The target is a bacterial fasciclin.

Target sequence: MFNKTLVAATAVATMSAAAAFAENPMVGGAPMYADKNIVENAVNSADHETLVAAVKAAGLVDTLSSEGPFTVFAPTDAAFDKLPAETLEALMQPAYKDKLTEILTCHVVSADAMSTAIKGMVDDDGGMHIVPTVGGCELEARYQGDNIMLTDQRGQTINVTIADVDQSNGVIHVVDTVILPGEG

Starting binder sequence: LEEEIDELEEELEEKLEEFDGDDEELKEELMEEFEEKLEELERRGVKKVRRIRIIANVMFNGYPDSGDPEDFLREMAQIIRILIRMMRKAVREN

Computed backbone of the complex, before any changes:
Amino acid sequence: MFNKTLVAATAVATMSAAAAFAENPMVGGAPMYADKNIVENAVNSADHETLVAAVKAAGLVDTLSSEGPFTVFAPTDAAFDKLPAETLEALMQPAYKDKLTEILTCHVVSADAMSTAIKGMVDDDGGMHIVPTVGGCELEARYQGDNIMLTDQRGQTINVTIADVDQSNGVIHVVDTVILPGEG
Amino acid sequence: LEEEIDELEEELEEKLEEFDGDDEELKEELMEEFEEKLEELERRGVKKVRRIRIIANVMFNGYPDSGDPEDFLREMAQIIRILIRMMRKAVREN
Repeated sequence: MFNKTLVAATAVATMSAAAAFAENPMVGGAPMYADKNIVENAVNSADHETLVAAVKAAGLVDTLSSEGPFTVFAPTDAAFDKLPAETLEALMQPAYKDKLTEILTCHVVSADAMSTAIKGMVDDDGGMHIVPTVGGCELEARYQGDNIMLTDQRGQTINVTIADVDQSNGVIHVVDTVILPGEG
Repeated sequence: LEEEIDELEEELEEKLEEFDGDDEELKEELMEEFEEKLEELERRGVKKVRRIRIIANVMFNGYPDSGDPEDFLREMAQIIRILIRMMRKAVREN
């Protein structure tokens, strides 16, 4: 009685469940592929054209194409639109490359931090977790339901609008606001 | 305006097909064609043209220095695709 039910059910069930890999969501009207790196995928997103240009201007293509792991909070073009056009234009100039690099690396974490891991760290810390970034920014992570929210050092609320976009060298979380370092 | 952007895309793709190995000449032709269209969109009241111009300048001036014609053409095709998408978006939002 005992062995018959164990053997038959386990062999069949593993095949059907294991075949269901979670595909990445569509980002900017295009799929992102888990076997391509962050830069390879970002260049195909219609919502991340400004981010791609900024990464090139900062000289970060090779860094973000490297082995990782990286978590990138990827601001959309709409997020960049919240910056004054003069500010964006200035940041793209060679004279401001160091500042642009600082801003961009505030969006990068040297870890593979899926939304579930972020939520776990928030829970472990009693409702808010400080996320250190490559750029030296510290982000306050919180969540409400499925929605992860970050607060930057200027007090801006940054919402993760699409989470857990798998990359060969990490993960992208799409955000609605450009993360800024503290500067008064 | 969308039809004009479609015509621009076709024209620029033809320039890529006619590429004869002169990287700087092709780049300059593409930049000029985009700038002419951006000026026209701006005159017609399309918003966000300044942002598109900033990004175009960064992409054309920041292309890889590979020396490989296939890599150069692939990069130029990518730049065209990105900028055309941005222009279509800007026109639709206007």

Nothing here has been tested in an assay: the structures and all effects on binding are a model's predictions.

## Candidate 1: G62→N

What happens when G62→N puts a side chain in the loop after the binder's helix 3?

The candidate scores far above the starting design. G62 has no lasting contact with the target, whereas N62 rests against the target's K56. Asparagine may supply a small polar surface that suits this lysine, and replacing glycine may also make the loop less flexible. The design with N62 becomes the baseline.

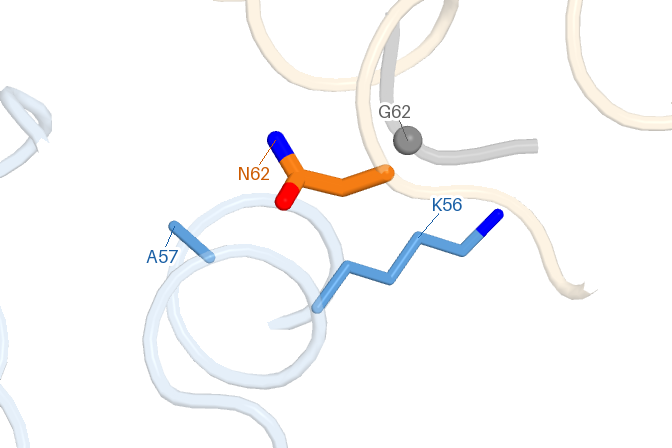
G62→N beside the target's K56 and A57, with the old side chain in gray, the new one in orange and target residues in blue. The close-ups each come from a single predicted structure, whose polar contacts are dashed; only those that persist from model to model count as bonds in the text.

## Candidate 2: V58→W

How does the binder respond to V58→W in helix 3?

This substitution is predicted to weaken binding. V58 sits against a nonpolar patch formed by the target's A53, A57 and M92. Tryptophan keeps these partners and also reaches the target's K56, while the binder's K48 and R51 gain contacts with the target's D81 and D77, respectively.

Elsewhere, however, the binder's M59 leaves the target's A53, and its N62 and Q78 both lose the target's K56. The large ring probably displaces its neighbors, costing more than it adds. V58 stays.

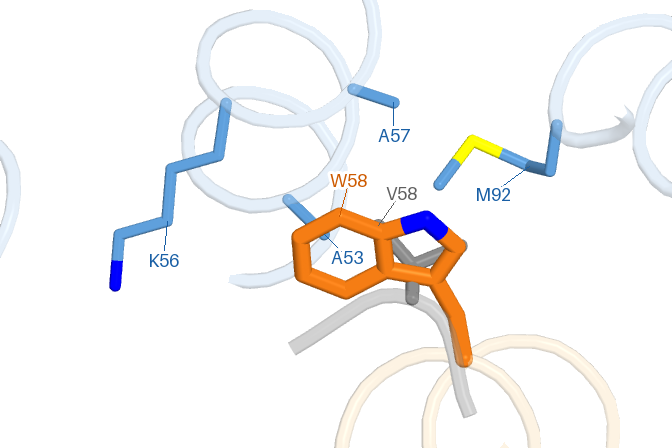
V58→W with the target's A53, K56, A57 and M92.

## Candidate 3: R85→A

What does R85→A do in the binder's helix 4?

It scores far below the baseline. R85 lies along the target's A46 and E49, forms a salt bridge with E49 and donates a hydrogen bond to the backbone of the target's V43. Alanine only grazes E49. Arginine's reach and its charged, hydrogen-bonding tip appear to anchor this helix, and a methyl group offers neither. The substitution is dropped.

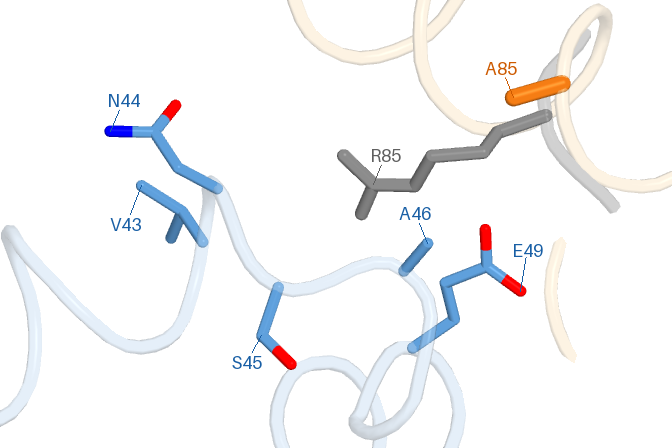
R85→A with the target's V43, N44, S45, A46 and E49.

## Candidate 4: R85→I

And what of R85→I at the same binder position?

Binding is predicted to weaken sharply. The model cannot place this binder on the target with confidence, so the isoleucine's contacts are unknown. A branched hydrocarbon cannot replace arginine's salt bridge to the target's E49 or its hydrogen bond to the target's backbone, which suggests that nonpolar bulk is insufficient here. The baseline keeps R85.

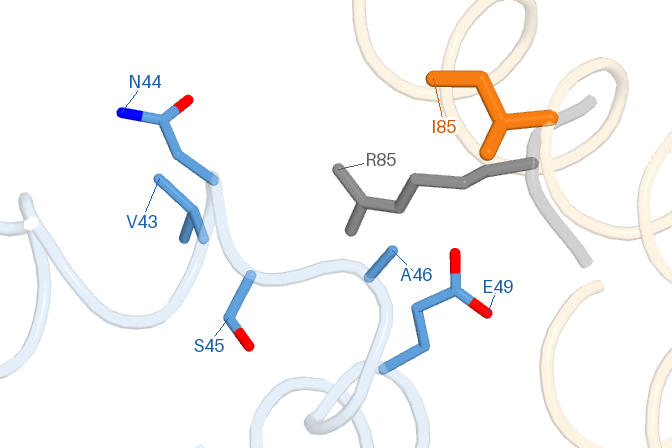
R85→I with the target's V43, N44, S45, A46 and E49.

## Candidate 5: R51→K

Does exchanging one positive residue for another, R51→K in the binder's helix 3, make a difference?

Yes, the candidate scores above the baseline. R51 forms a salt bridge with the target's D81, hydrogen-bonds to the backbone of the target's F80 and leans on its L88. Lysine keeps the salt bridge and trades the other contacts for a hydrogen bond to the target's T50.

Its compact amino group may fit between T50 and D81 more easily than arginine's broad tip. K51 joins N62 in the baseline.

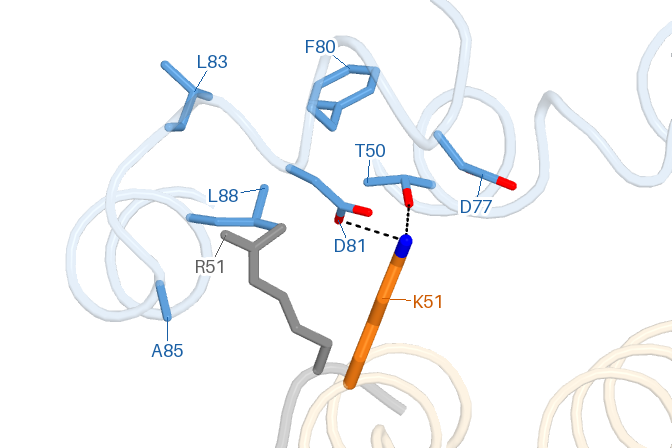
R51→K among the target's T50, D77, F80, D81 and L88.

## Candidate 6: R50→G

What follows from R50→G, one residue earlier in the binder's helix 3?

The candidate scores about level with the baseline. R50 forms a salt bridge with the target's E89, and glycine makes no persistent contact at all. That charge pair seems to contribute little, perhaps because water competes well for both partners. A salt bridge in a structure is not necessarily an important one. With nothing gained, R50 remains.

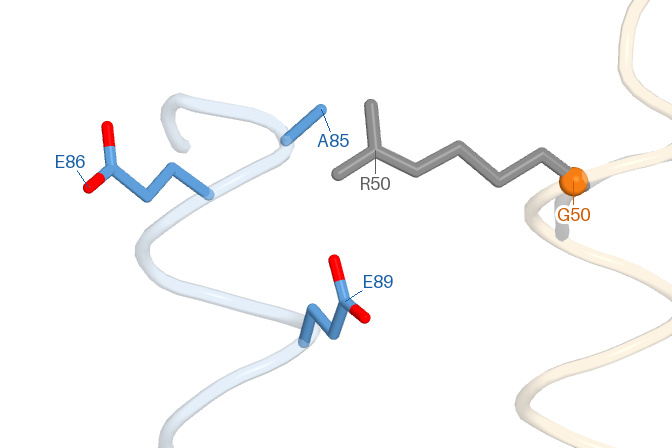
R50→G near the target's A85, E86 and E89.

## Candidate 7: V58→P

How does V58→P fare in the binder's helix 3?

It scores below the baseline. Proline still meets the target's A57 and M92 but loses valine's contact with the target's A53. The binder's I54 picks up the target's L88 and its M59 picks up the target's K56, while its R85 loses a hydrogen bond to the backbone of the target's N44.

As with tryptophan, a change of shape here seems to disturb the surrounding fit. Proline also lacks the backbone NH used in helical hydrogen bonding, which may add strain. Valine is retained.

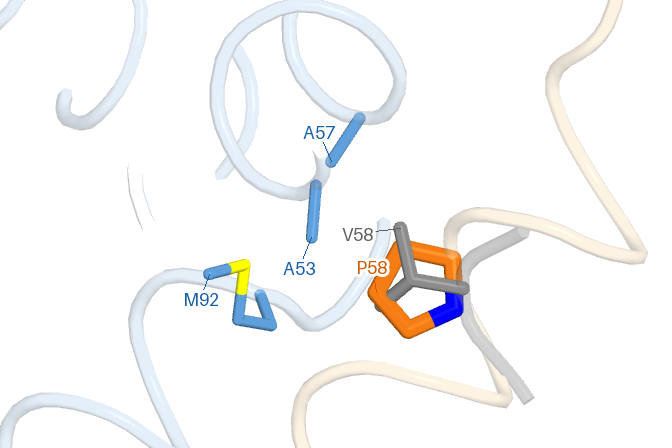
V58→P with the target's A53, A57 and M92.

## Candidate 8: Q78→D

What is the effect of Q78→D in the binder's helix 4?

The model predicts much weaker binding. Q78 lies against the target's V43 and hydrogen-bonds to its K56. Aspartate holds on to neither, and the salt bridge from the binder's E75 to K56 disappears as well.

A negative charge might look attractive near a lysine, but aspartate is shorter than glutamine and probably cannot span the gap. It is also a poor neighbor for nonpolar valine. Q78 stays in place.

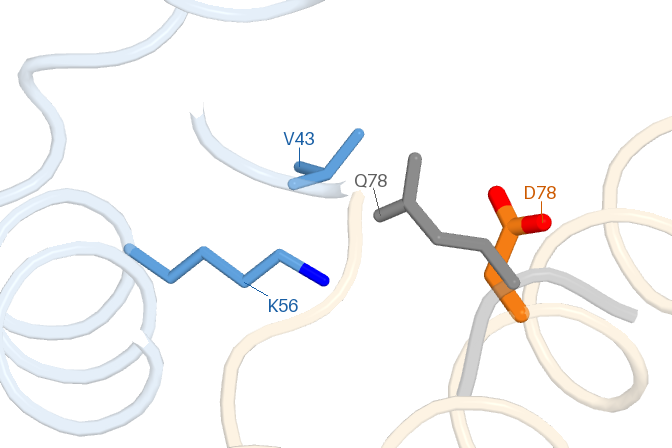
Q78→D with the target's V43 and K56.

## Candidate 9: I55→T

Where does I55→T, in the binder's helix 3, leave the design?

It ends up scoring far below the baseline. I55 nestles against the target's T50 and A53, but threonine reaches only A53. The binder's E75 also loses its salt bridge to the target's K56. Threonine is branched like isoleucine but smaller and more polar, so it likely leaves this surface poorly covered. The substitution is set aside.

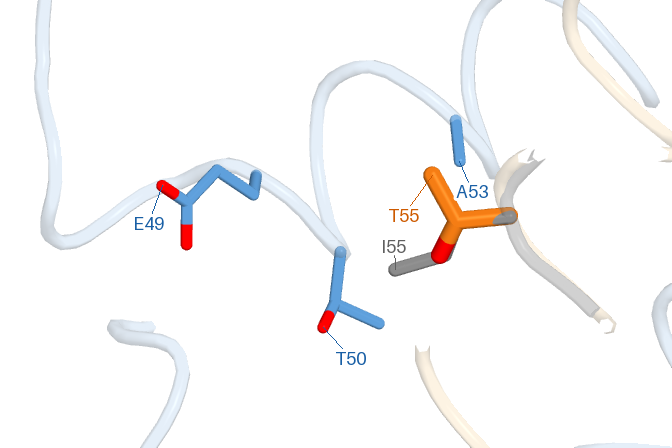
I55→T with the target's E49, T50 and A53.

## Candidate 10: I55→R

What if the same binder position takes I55→R instead?

A large loss of binding is predicted, and no reliable arrangement of the complex emerges. Although the target's acidic E49 is nearby, the isoleucine's actual partners are the target's uncharged T50 and A53. Taken with the threonine result, this suggests a site that needs a well-fitted hydrophobic side chain, which a long charged one cannot imitate. I55 is kept.

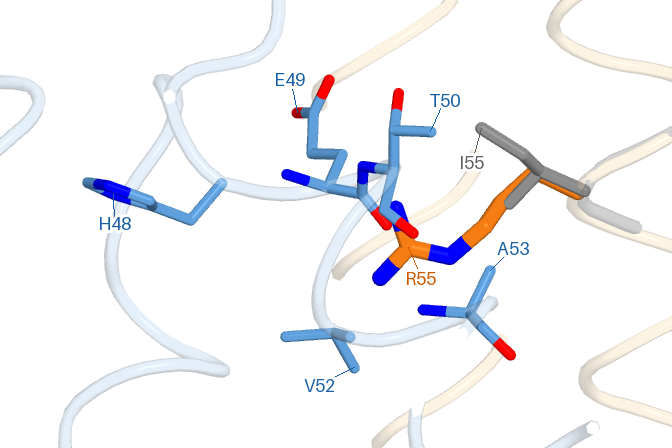
I55→R laid onto the earlier design's pose, with the target's H48, E49, T50, V52 and A53.

## Candidate 11: K89→I

How does K89→I in the binder's helix 4 compare with the baseline?

This candidate scores below it. K89 forms salt bridges with the target's E49 and D77 and a hydrogen bond to the backbone of its A46. Isoleucine merely brushes A46. This acidic part of the target appears to reward a long, positive side chain, much as it does at the binder's position 85. Lysine stays.

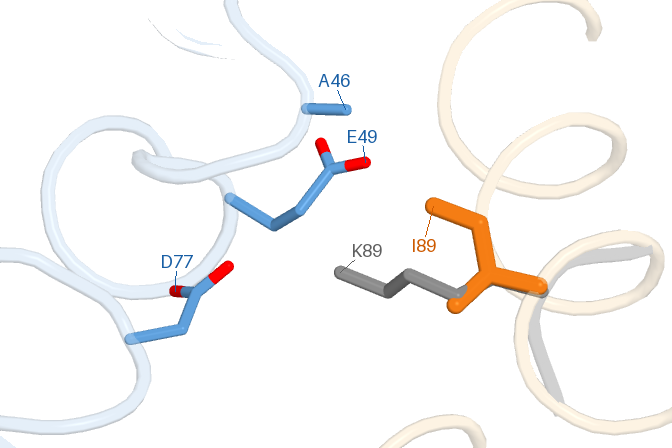
K89→I with the target's A46, E49 and D77.

## Candidate 12: V58→A

What comes of shrinking the binder's side chain with V58→A?

Predicted binding weakens. Of valine's partners on the target, alanine keeps M92 and loses A53 and A57. The binder's M59 gains the target's K56, but its R85 loses the hydrogen bond to the backbone of the target's N44.

Alanine favors helices, so incomplete filling of the patch is a likelier explanation than helix damage. With tryptophan and proline also scoring lower, valine seems well matched in size and shape, and it is retained.

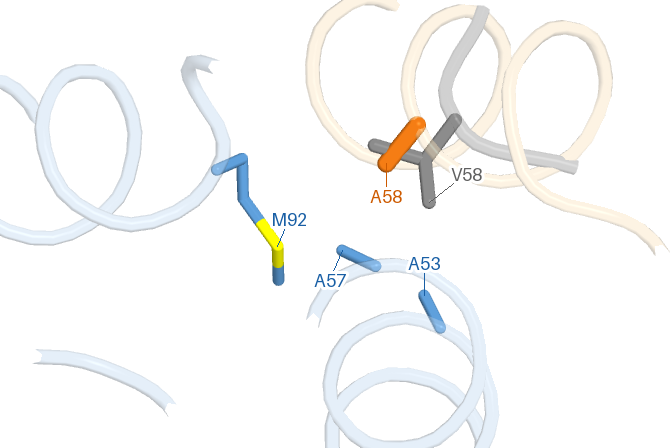
V58→A with the target's A53, A57 and M92.

## Candidate 13: M59→L

Does M59→L, an exchange of hydrophobic residues in the binder's helix 3, change the prediction?

It does: the substitution is predicted to strengthen binding. M59 touches the target's A53, and leucine keeps that contact while adding the target's K56. Lysine has a hydrocarbon stem beneath its charge, and the branched, less flexible leucine may settle against it more snugly than methionine does. The baseline now carries K51, L59 and N62.

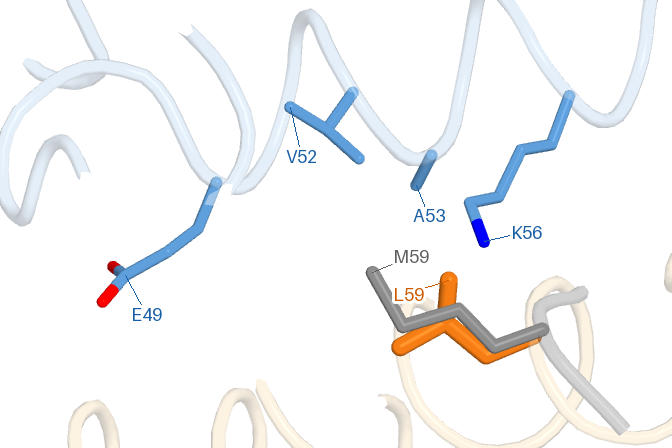
M59→L with the target's E49, V52, A53 and K56.

## Candidate 14: R85→H

What happens with R85→H in the binder's helix 4?

The result scores below the baseline. Here R85 hydrogen-bonds to the backbone of the target's V43, N44 and S45, besides touching A46 and forming its salt bridge with E49. Histidine contacts A46 and E49 and hydrogen-bonds to E49, but gives up the backbone bonds and the salt bridge.

The binder's R81 gains a hydrogen bond to the target's V43 backbone, and its I82 meets the target's E49. Against that, the binder's L59 loses the target's K56, and its K89 loses its bonds to the target's A46 and E49. Histidine's polarity may explain why the drop is milder than with alanine or isoleucine, but it is shorter than arginine and usually uncharged. R85 remains.

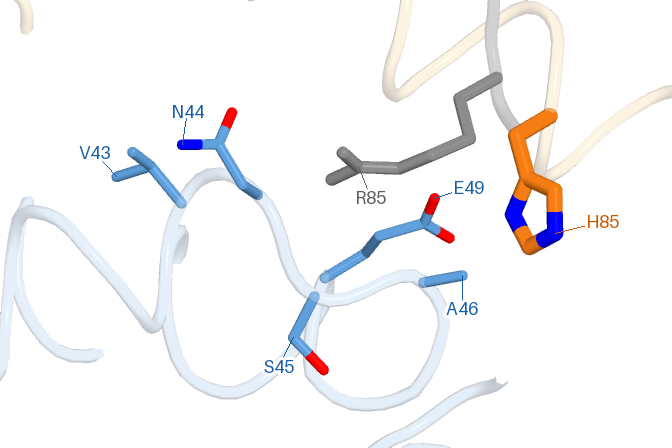
R85→H with the target's V43, N44, S45, A46 and E49.

## Candidate 15: N62→Y

How does the binder's loop take to N62→Y?

Tyrosine is predicted to weaken binding. In this baseline, N62 rests against the target's K56 and A57. Tyrosine keeps K56 but exchanges A57 for the target's V61. The binder's I82 gains the target's E49, while its R85 loses the hydrogen bond to the target's N44 backbone.

The ring may shift the binder slightly. Since glycine also scores below asparagine, a side chain of modest size seems to suit the position. N62 stays.

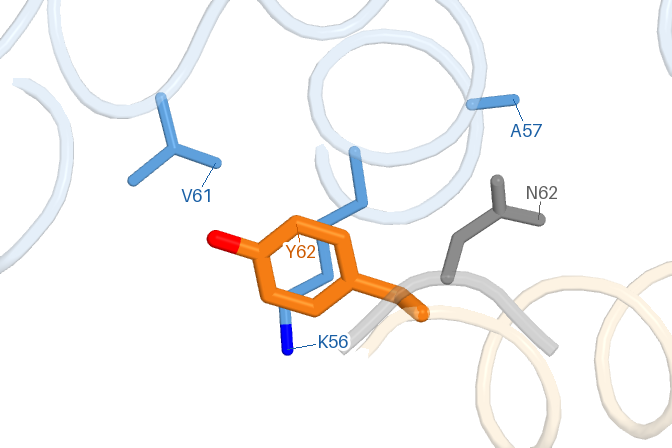
N62→Y with the target's K56, A57 and V61.

## Candidate 16: R74→E

Does reversing a charge with R74→E in the binder's helix 4 matter?

Predicted binding is essentially unchanged. Neither arginine nor glutamate makes a stable contact with the target, which probably explains why the sign of the charge has so little effect. The baseline keeps R74.

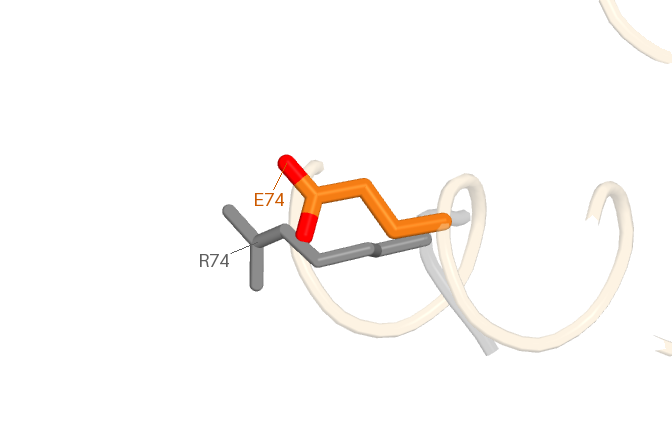
R74→E, with no target residue close enough to be drawn.

## Candidate 17: A56→M

What does A56→M do in the binder's helix 3?

It scores about the same as the baseline. Although this position is next to the binder's I55, neither alanine nor methionine engages the target consistently, so the added bulk likely points away from it. The binder's R85 loses its hydrogen bond to the target's N44 backbone, a distant change that the local contacts do not explain. A56 is retained.

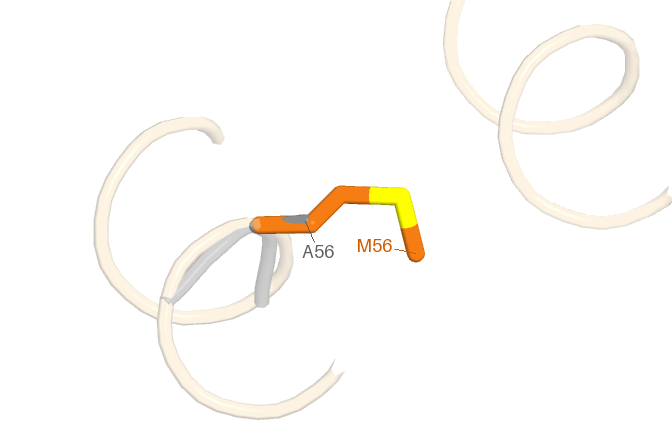
A56→M, with no target residue near enough to be shown.

## The resulting design

The best design combines G62→N, R51→K and M59→L. It scores far above the starting binder, and its interface is predicted with confidence.

Final binder sequence: LEEEIDELEEELEEKLEEFDGDDEELKEELMEEFEEKLEELERRGVKKVRKIRIIANVLFNNYPDSGDPEDFLREMAQIIRILIRMMRKAVREN

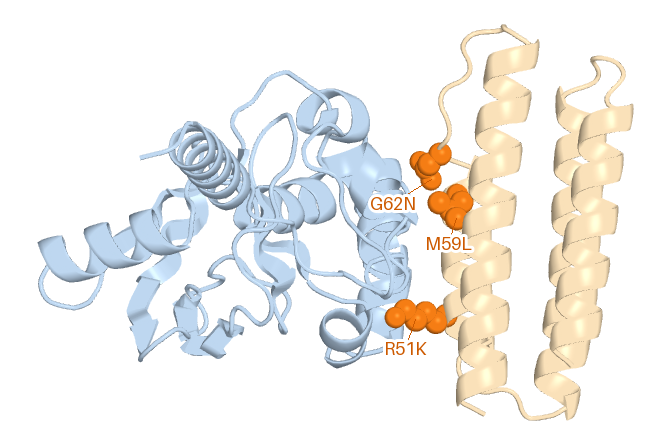
The whole final complex, with the target in pale blue, the binder in pale orange and the side chains that differ from the start as orange spheres.

## What this target wants

The predictions favor closely fitted hydrophobic residues on the binder's helix 3: I55 against the target's T50 and A53, V58 against its A53, A57 and M92, and L59 against its A53 and K56. On the same helix, lysine is preferred to arginine at position 51, where it links the target's T50 and D81. In the following loop, the modestly sized N62 suits the target's K56 and A57.

On helix 4, the predictions favor long polar side chains. The binder's R85 pairs with the target's E49 and the backbone from V43 to S45, and its K89 reaches the target's E49 and D77. The binder's Q78 spans the target's V43 and K56.

The predictions argue against threonine or arginine at binder position 55, alanine, proline or tryptophan at 58, a large ring at 62, a short acid at 78, and loss of the long positive side chain at 85 or 89. Binder positions 50, 56 and 74 tolerate the substitutions tried and appear to contribute little to the interface.